Editing a minibinder against a Rhabditomorpha peptidase M1 domain protein

The target is the peptidase M1 leukotriene A4 hydrolase/aminopeptidase C-terminal domain-containing protein from Rhabditomorpha, possibly just one domain of it.

Target sequence: MPPKPKYDSTLMNACRELSVRWLSDQPPSDSTGFDQMSTAQKIATLTFIRSSGKFTSTKMPTITSLYKLDTTKNAEMKFSWLMMGLGTKWEPAILPALSFVLAVGRMKYAKPIYKNLFLWPLSRDRAVAQFKQQIPSMHPITASVIQKLLNETVNPSVSK

Starting binder: SFEEIIEEIRQDLEEYKENPFIYEADDFFEFAAEWIEAAEEFVAEALRETGDEELREEYRRYARELEELREELEELEEEMERALRQ

This is the structural model for those sequences.
């Protein structure tokens, strides 16, 4: 962890504790603890859940509904939610993820989302078709990075 | 333009410094390194294609800026790795 020596470790402990509850047999039943968090704390909580490798798609409807993640207007929150859905192979994340990368063209969002969509057979064909149609409106450097990703994940016979 | 991409890379580095928890699970260092590398490849291609000395000097400036960003990224990654060992 790249620590900031001045940040309040109590605030991060709250994020870790909430994430552990989501990974347990008794997830939260209300949004109070999450709602009191800053945006950065909310994103850290979702990141801790996702990076655990233990979260499953069966809890995706509950956490989405409880925290209203599907309606957020914050791009970083939406990105975190989509990455959690795609990482757990939660099918309802596919269409929102495709829409998000069309609307928000930043490479930091587009590359990880396209990577997950390309690697998942259920979403792969739609993601490839959309990327190819999106190329003319993308910055050439961004398109180059995602094209390399496509070649490595969908067409692996082309090795160096 | 190259200036826009370079500024986006700088902005992403600053965002990571301000809040590294946002980026830990997203493999920030791999994504940033790939972006800088792709930009360097495009600058190198532009240098090969142009004979205009004024444009060539501009492209050399972008290459130096990208090298500085790569060094900054490497230093930041080393700082993070040292922090994790403690």
């Amino acid at each position: 962890m790249p620590p900031k020596p001045k940040y309040d470790s109590t605030l991060m402990n709250a994020c870790r504790e909430l994430s552990v509850r989501w990974l347990s047999d008794q997830p939260p039943s209300d949004s109070t603890g999450f709602d009191q968090m800053s945006t950065a704390q909310k994103i850290a909580t979702l990141t801790f859940i996702r990076s655990s490798g233990k979260f499953t798609s069966t809890k995706m409807p509950t956490i989405t509904s409880l925290y209203k993640l599907d309606t957020t207007k914050n791009a970083e929150m939406k990105f975190s939610w989509l990455m959690m859905g795609l990482g757990t192979k939660w099918e309802p994340a596919i269409l929102p993820a495709l829409s998000f990368v069309l609307a928000v063209g930043r490479m930091k969002y587009a590359k990880p989302i396209y990577k997950n969509l390309f690697l998942w057979p259920l979403s792969r064909d739609r993601a490839v078709a959309q990327f190819k149609q999106q190329i003319p409106s993308m910055h050439p450097i961004t398109a180059s990075v995602i094209q390399k990703l496509l070649n490595e994940t969908v067409n692996p016979s082309v090795s160096k | 333009s190259f200036e826009e991409i370079i500024e986006e890379i700088r902005q992403d580095l600053e965002e990571y410094k301000e809040n590294p928890f946002i980026y830990e699970a997203d493999d920030f260092f791999e994504f940033a390194a790939e972006w800088i590398e792709a930009a360097e490849e495009f600058v190198a291609e532009a240098l090969r294609e142009t004979g205009d000395e004024e444009l060539r000097e501009e492209y050399r400036r972008y290459a130096r800026e990208l090298e500085e960003l790569r060094e900054e990224l490497e230093e930041l990654e080393e700082e993070m790795e040292r922090a994790l060992r403690q």

All structures and binding effects here are computed rather than measured, so they may be mistaken.

1. Phe31Leu, in the binder's second helix, is expected to enhance affinity. The phenylalanine lies against target Met107 and Lys108, whereas leucine rests on Lys108 and Lys111, and binder Glu24, Ala25 and Glu34 gain packing too. The smaller side chain probably fits better among the lysines' hydrocarbon stems. This becomes the baseline.

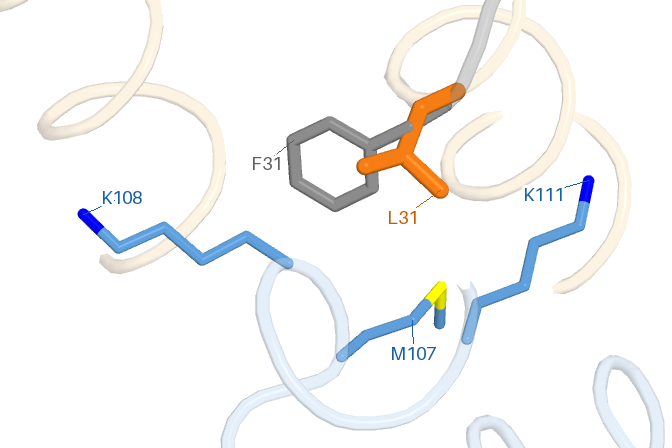
Phe31Leu beside target Met107, Lys108 and Lys111, with the old side chain gray, the new one orange and target residues blue. Only one of the repeated predictions is pictured each time, with dashes for its possible hydrogen bonds; the text follows the consensus of the predictions, so the two can differ.

2. Glu8Asp/Asp12Gly/Ala39Thr is expected to hurt badly. In the first helix, Glu8 forms a salt bridge with target Arg106, and Asp12 with Arg106 and Lys108. The shorter Asp8 hardly reaches, and Gly12 has no lasting contact, although Thr39 in the second helix settles against target Ile141. Lost charge pairing is a likely cause, but the edits cannot be judged separately. The baseline stays.

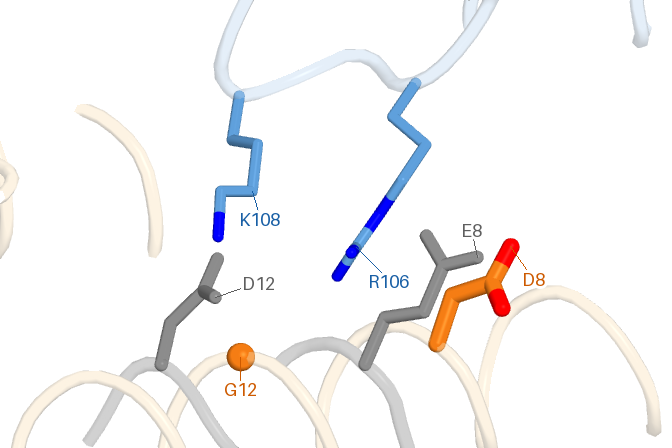
Asp12Gly and Glu8Asp with target Arg106 and Lys108.

3. Phe42Gln, in the second helix, is predicted to destabilize the complex. The ring covers target Pro140, Ile141 and Ser144. Glutamine keeps the first two and hydrogen-bonds to the Pro140 backbone, but a polar amide seems a poor substitute for a ring on this largely hydrophobic patch. Phe42 is retained.

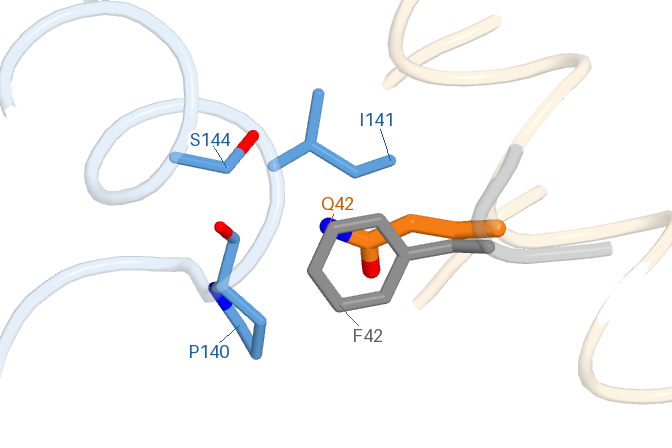
Phe42Gln with target Pro140, Ile141 and Ser144.

4. Met80Gln is expected to leave affinity about the same. Neither side chain at this third-helix position touches the target consistently, which probably explains the indifference. The edit is not kept.

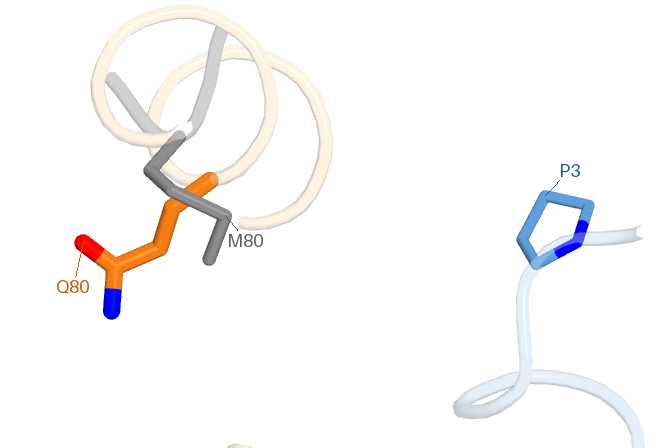
Met80Gln with target Pro3.

5. With Glu24Leu, in the loop between the first two helices, the candidate is expected to be a weaker binder. Glutamate pairs with target Arg16, hydrogen-bonds to Ser51 and leans on Phe48. Leucine can make neither polar interaction and only grazes Thr47 and Phe48, so it apparently offers little in return. Glu24 stays.

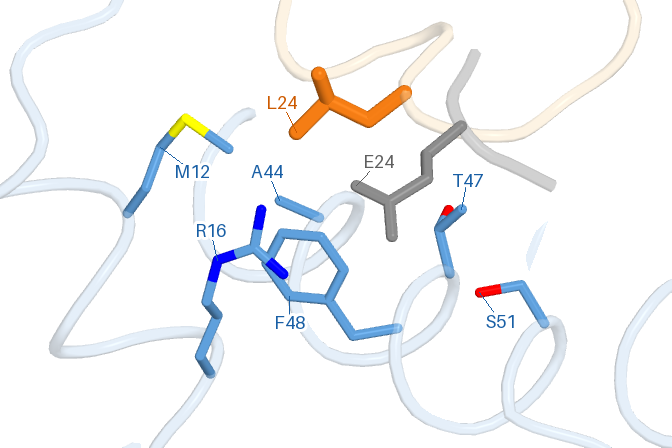
Glu24Leu with target Met12, Arg16, Ala44, Thr47, Phe48 and Ser51.

6. Glu34Val, in the second helix, is expected to reduce affinity sharply. Both residues sit against target Lys111 and Val145, but only glutamate forms a salt bridge with the lysine. That points to the charge as the important feature, though the contacts of binder Glu24 and Ala25 also change. The baseline is unchanged.

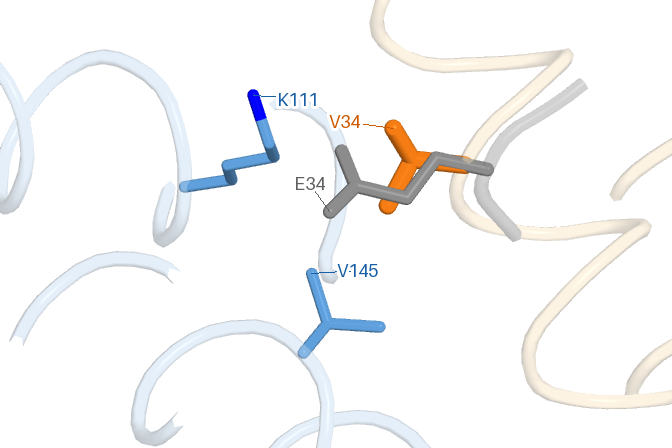
Glu34Val with target Lys111 and Val145.

7. Asp26Glu, early in the second helix, is expected to help. Aspartate pairs with target Arg50, while the longer glutamate has no persistent target contact, so its own interactions don't explain the gain. The benefit may be indirect: binder Glu24 switches from target Arg16 to Arg50, and binder Ile22 gains packing on target Ala40. This is the new baseline.

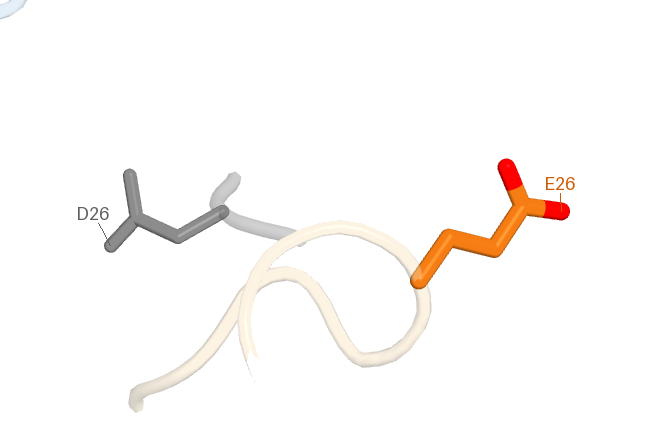
Asp26Glu, with the old binder laid onto the new pose and no target residue close enough to draw.

8. Glu4Leu/Leu31His/Glu34Arg is predicted to destabilize the complex severely. Position 4, in the first helix, loses only a glancing contact with target His139. His31 hydrogen-bonds to target Lys111 and touches Pro112, but gives up leucine's packing on Met107 and Lys108. Arg34 finds target Glu152, yet puts a positive charge beside Lys111 where a salt bridge used to be. Given candidate 6, that reversal is the leading suspect, though it isn't isolated. None of these edits is kept.

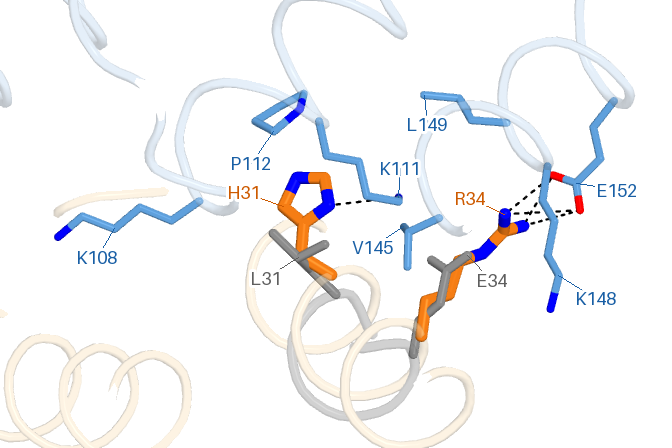
Leu31His and Glu34Arg with target Lys108, Lys111, Pro112, Val145, Lys148, Leu149 and Glu152.

9. Asn19His/Phe21Glu/Trp35Tyr is expected to give a stronger binder. In the loop, His19 rests on target Ala40, which asparagine only brushes, and Glu21 trades the ring's contact with target Tyr7 for Ala44 while keeping Met12. In the second helix, Tyr35 preserves tryptophan's packing on target Met107, adds Ile141 and hydrogen-bonds to Thr142, as suits a ring with a hydroxyl tip. Any of these could contribute, and all three enter the baseline.

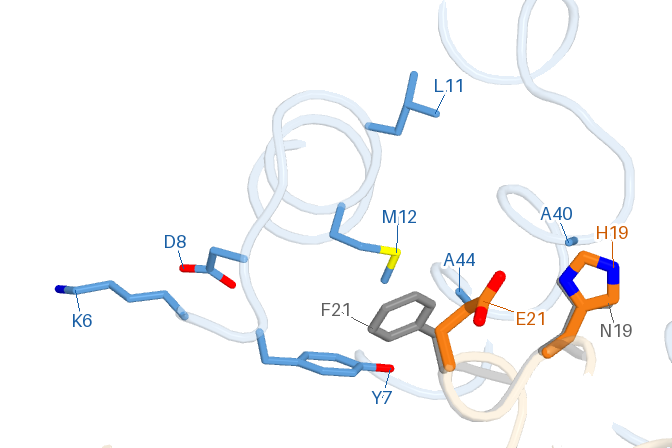
Phe21Glu and Asn19His with target Lys6, Tyr7, Asp8, Leu11, Met12, Ala40 and Ala44.

10. Glu21Lys is expected to cause a large drop in affinity. Lysine leaves target Met12 and Ala44 to form a salt bridge with Glu76, and the binder's pose shifts. Neighboring Ile22 loses its packing on target Ala40 and Ile43 and its backbone hydrogen bond to Thr47. The new charge pair seems to pull the loop out of place, so Glu21 stays.

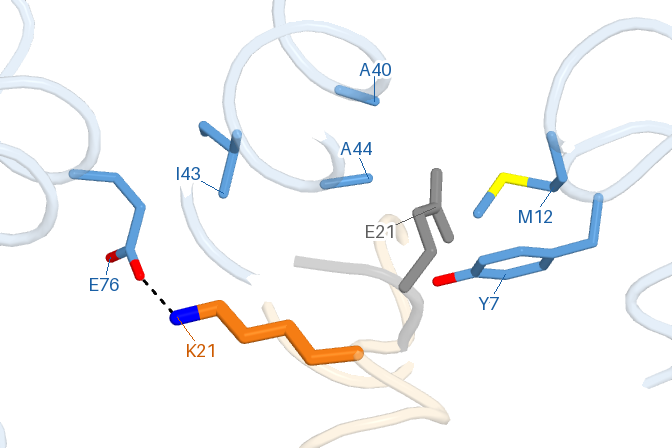
Glu21Lys with target Tyr7, Met12, Ala40, Ile43, Ala44 and Glu76.

11. Phe2Leu/Phe42Tyr/Ala83Glu is predicted to leave the complex about as stable as before. In the first helix, Leu2 only skims target His139 and Ile141, whereas phenylalanine presses on Ile141. Tyr42 holds target Pro140 and Ile141 but loses Ser144, and Glu83, in the third helix, just reaches target Pro5. These look like minor changes, and the baseline stands.

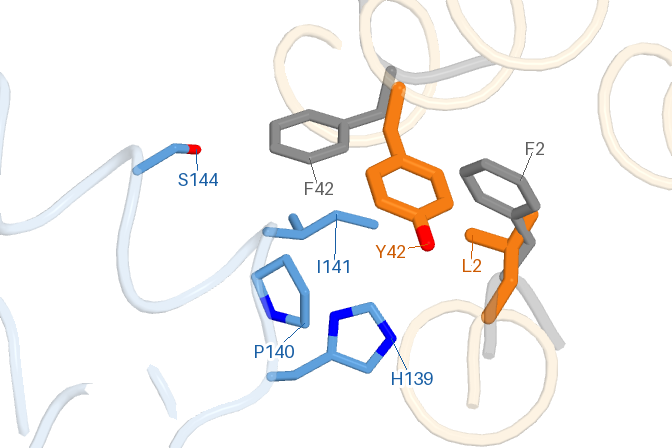
Phe42Tyr and Phe2Leu with target His139, Pro140, Ile141 and Ser144.

12. Glu8His is expected to hurt. Here glutamate lies along target Arg106 and hydrogen-bonds to the Met107 backbone. Histidine keeps only the packing, and binder Gln11, Tyr23 and Tyr35 lose contacts too. Together with candidate 2, this suggests the site favors glutamate's combination of reach and negative charge. Glu8 is retained.

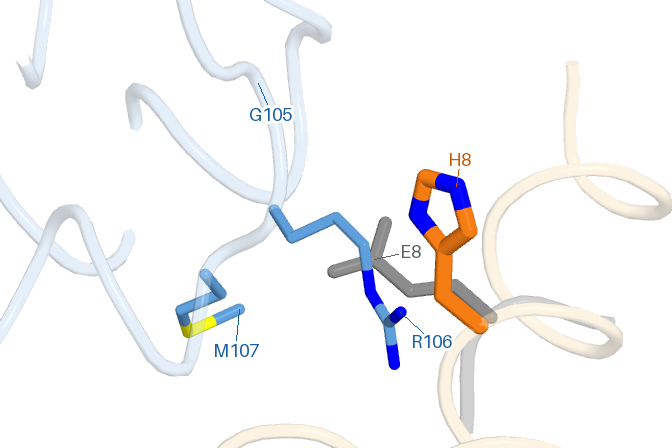
Glu8His with target Gly105, Arg106 and Met107.

13. Ala83Glu alone is expected to make no real difference. Alanine has no stable contact, while glutamate gains a salt bridge to target Lys4. A charge pair with the target's probably flexible N-terminal tail may be worth little. It is not carried forward.

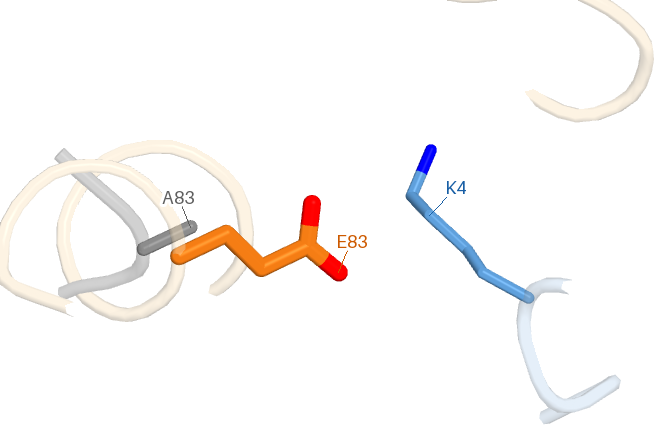
Ala83Glu with target Lys4.

14. Phe42Tyr alone is expected to bind about as well as the baseline. Tyrosine stays on target Ile141 but loses Pro140 and Ser144, and binder Tyr35 loses its hydrogen bond to target Thr142. Compared with candidate 3, this suggests that an aromatic ring on Ile141 matters more than the surrounding contacts. Phe42 stays.

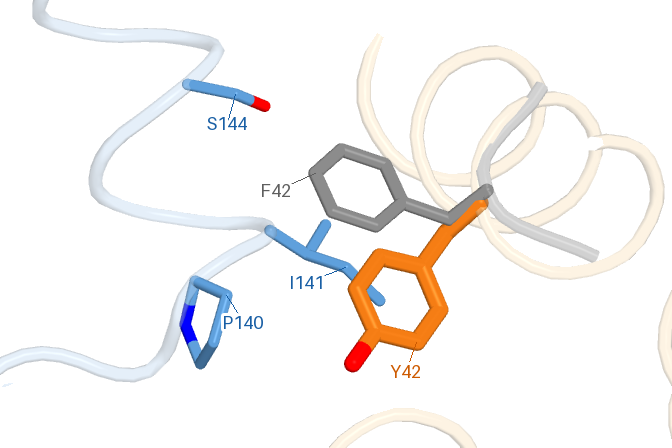
Phe42Tyr with target Pro140, Ile141 and Ser144.

15. Ile22Phe, in the loop, is expected neither to help nor to hurt. Both residues nestle against target Ala40, Ile43 and Glu76 and make the same backbone hydrogen bond to Thr47, though binder His19 loses contact with Ala40. The site appears to accept either hydrophobic shape, and Ile22 remains.

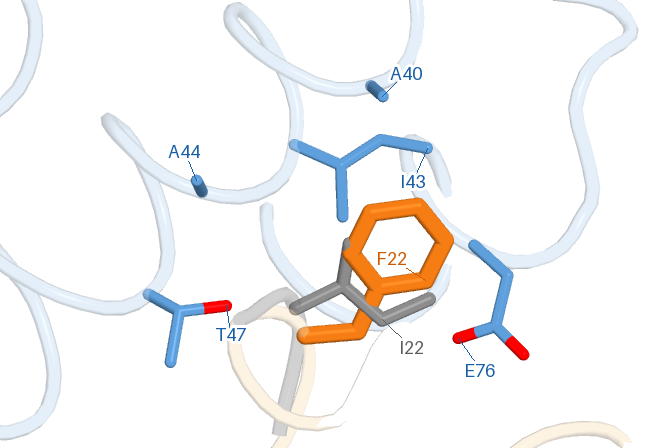
Ile22Phe with target Ala40, Ile43, Ala44, Thr47 and Glu76.

The best design overall is candidate 9, which carries Asn19His/Phe21Glu/Asp26Glu/Phe31Leu/Trp35Tyr relative to the start. It is expected to be a much stronger binder than the starting design, and its interface is predicted with confidence.

Final binder: SFEEIIEEIRQDLEEYKEHPEIYEAEDFFELAAEYIEAAEEFVAEALRETGDEELREEYRRYARELEELREELEELEEEMERALRQ

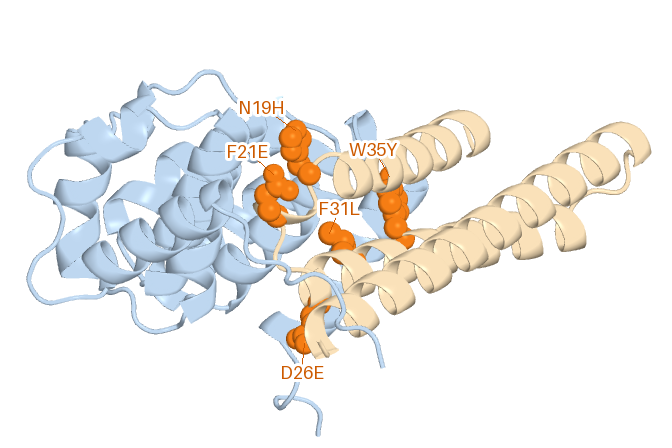
The whole final complex, with the target pale blue, the binder pale orange and side chains that differ from the start as orange spheres.

The predictions favor acidic binder residues facing the target's positive charges: Glu34 at Lys111, Glu8 and Asp12 at Arg106, and Glu24 at Arg50. The first two glutamates and Glu24 each have single-edit support, while Asp12 changes only as part of a group.

For packing, they favor leucine at binder position 31 against target Met107, Lys108 and Lys111, an aromatic ring at 42 on target Ile141, and isoleucine or phenylalanine at 22 by target Ala40 and Ile43. Glu26 is preferred to aspartate, and His19, Glu21 and Tyr35 are favored as a set.

The changes to avoid are removing or reversing the charge at binder position 34, replacing the glutamates at 8 or 24, and placing lysine at 21 or glutamine at 42. The third-helix edits at 80 and 83 offer no predicted gain, even when they add a salt bridge.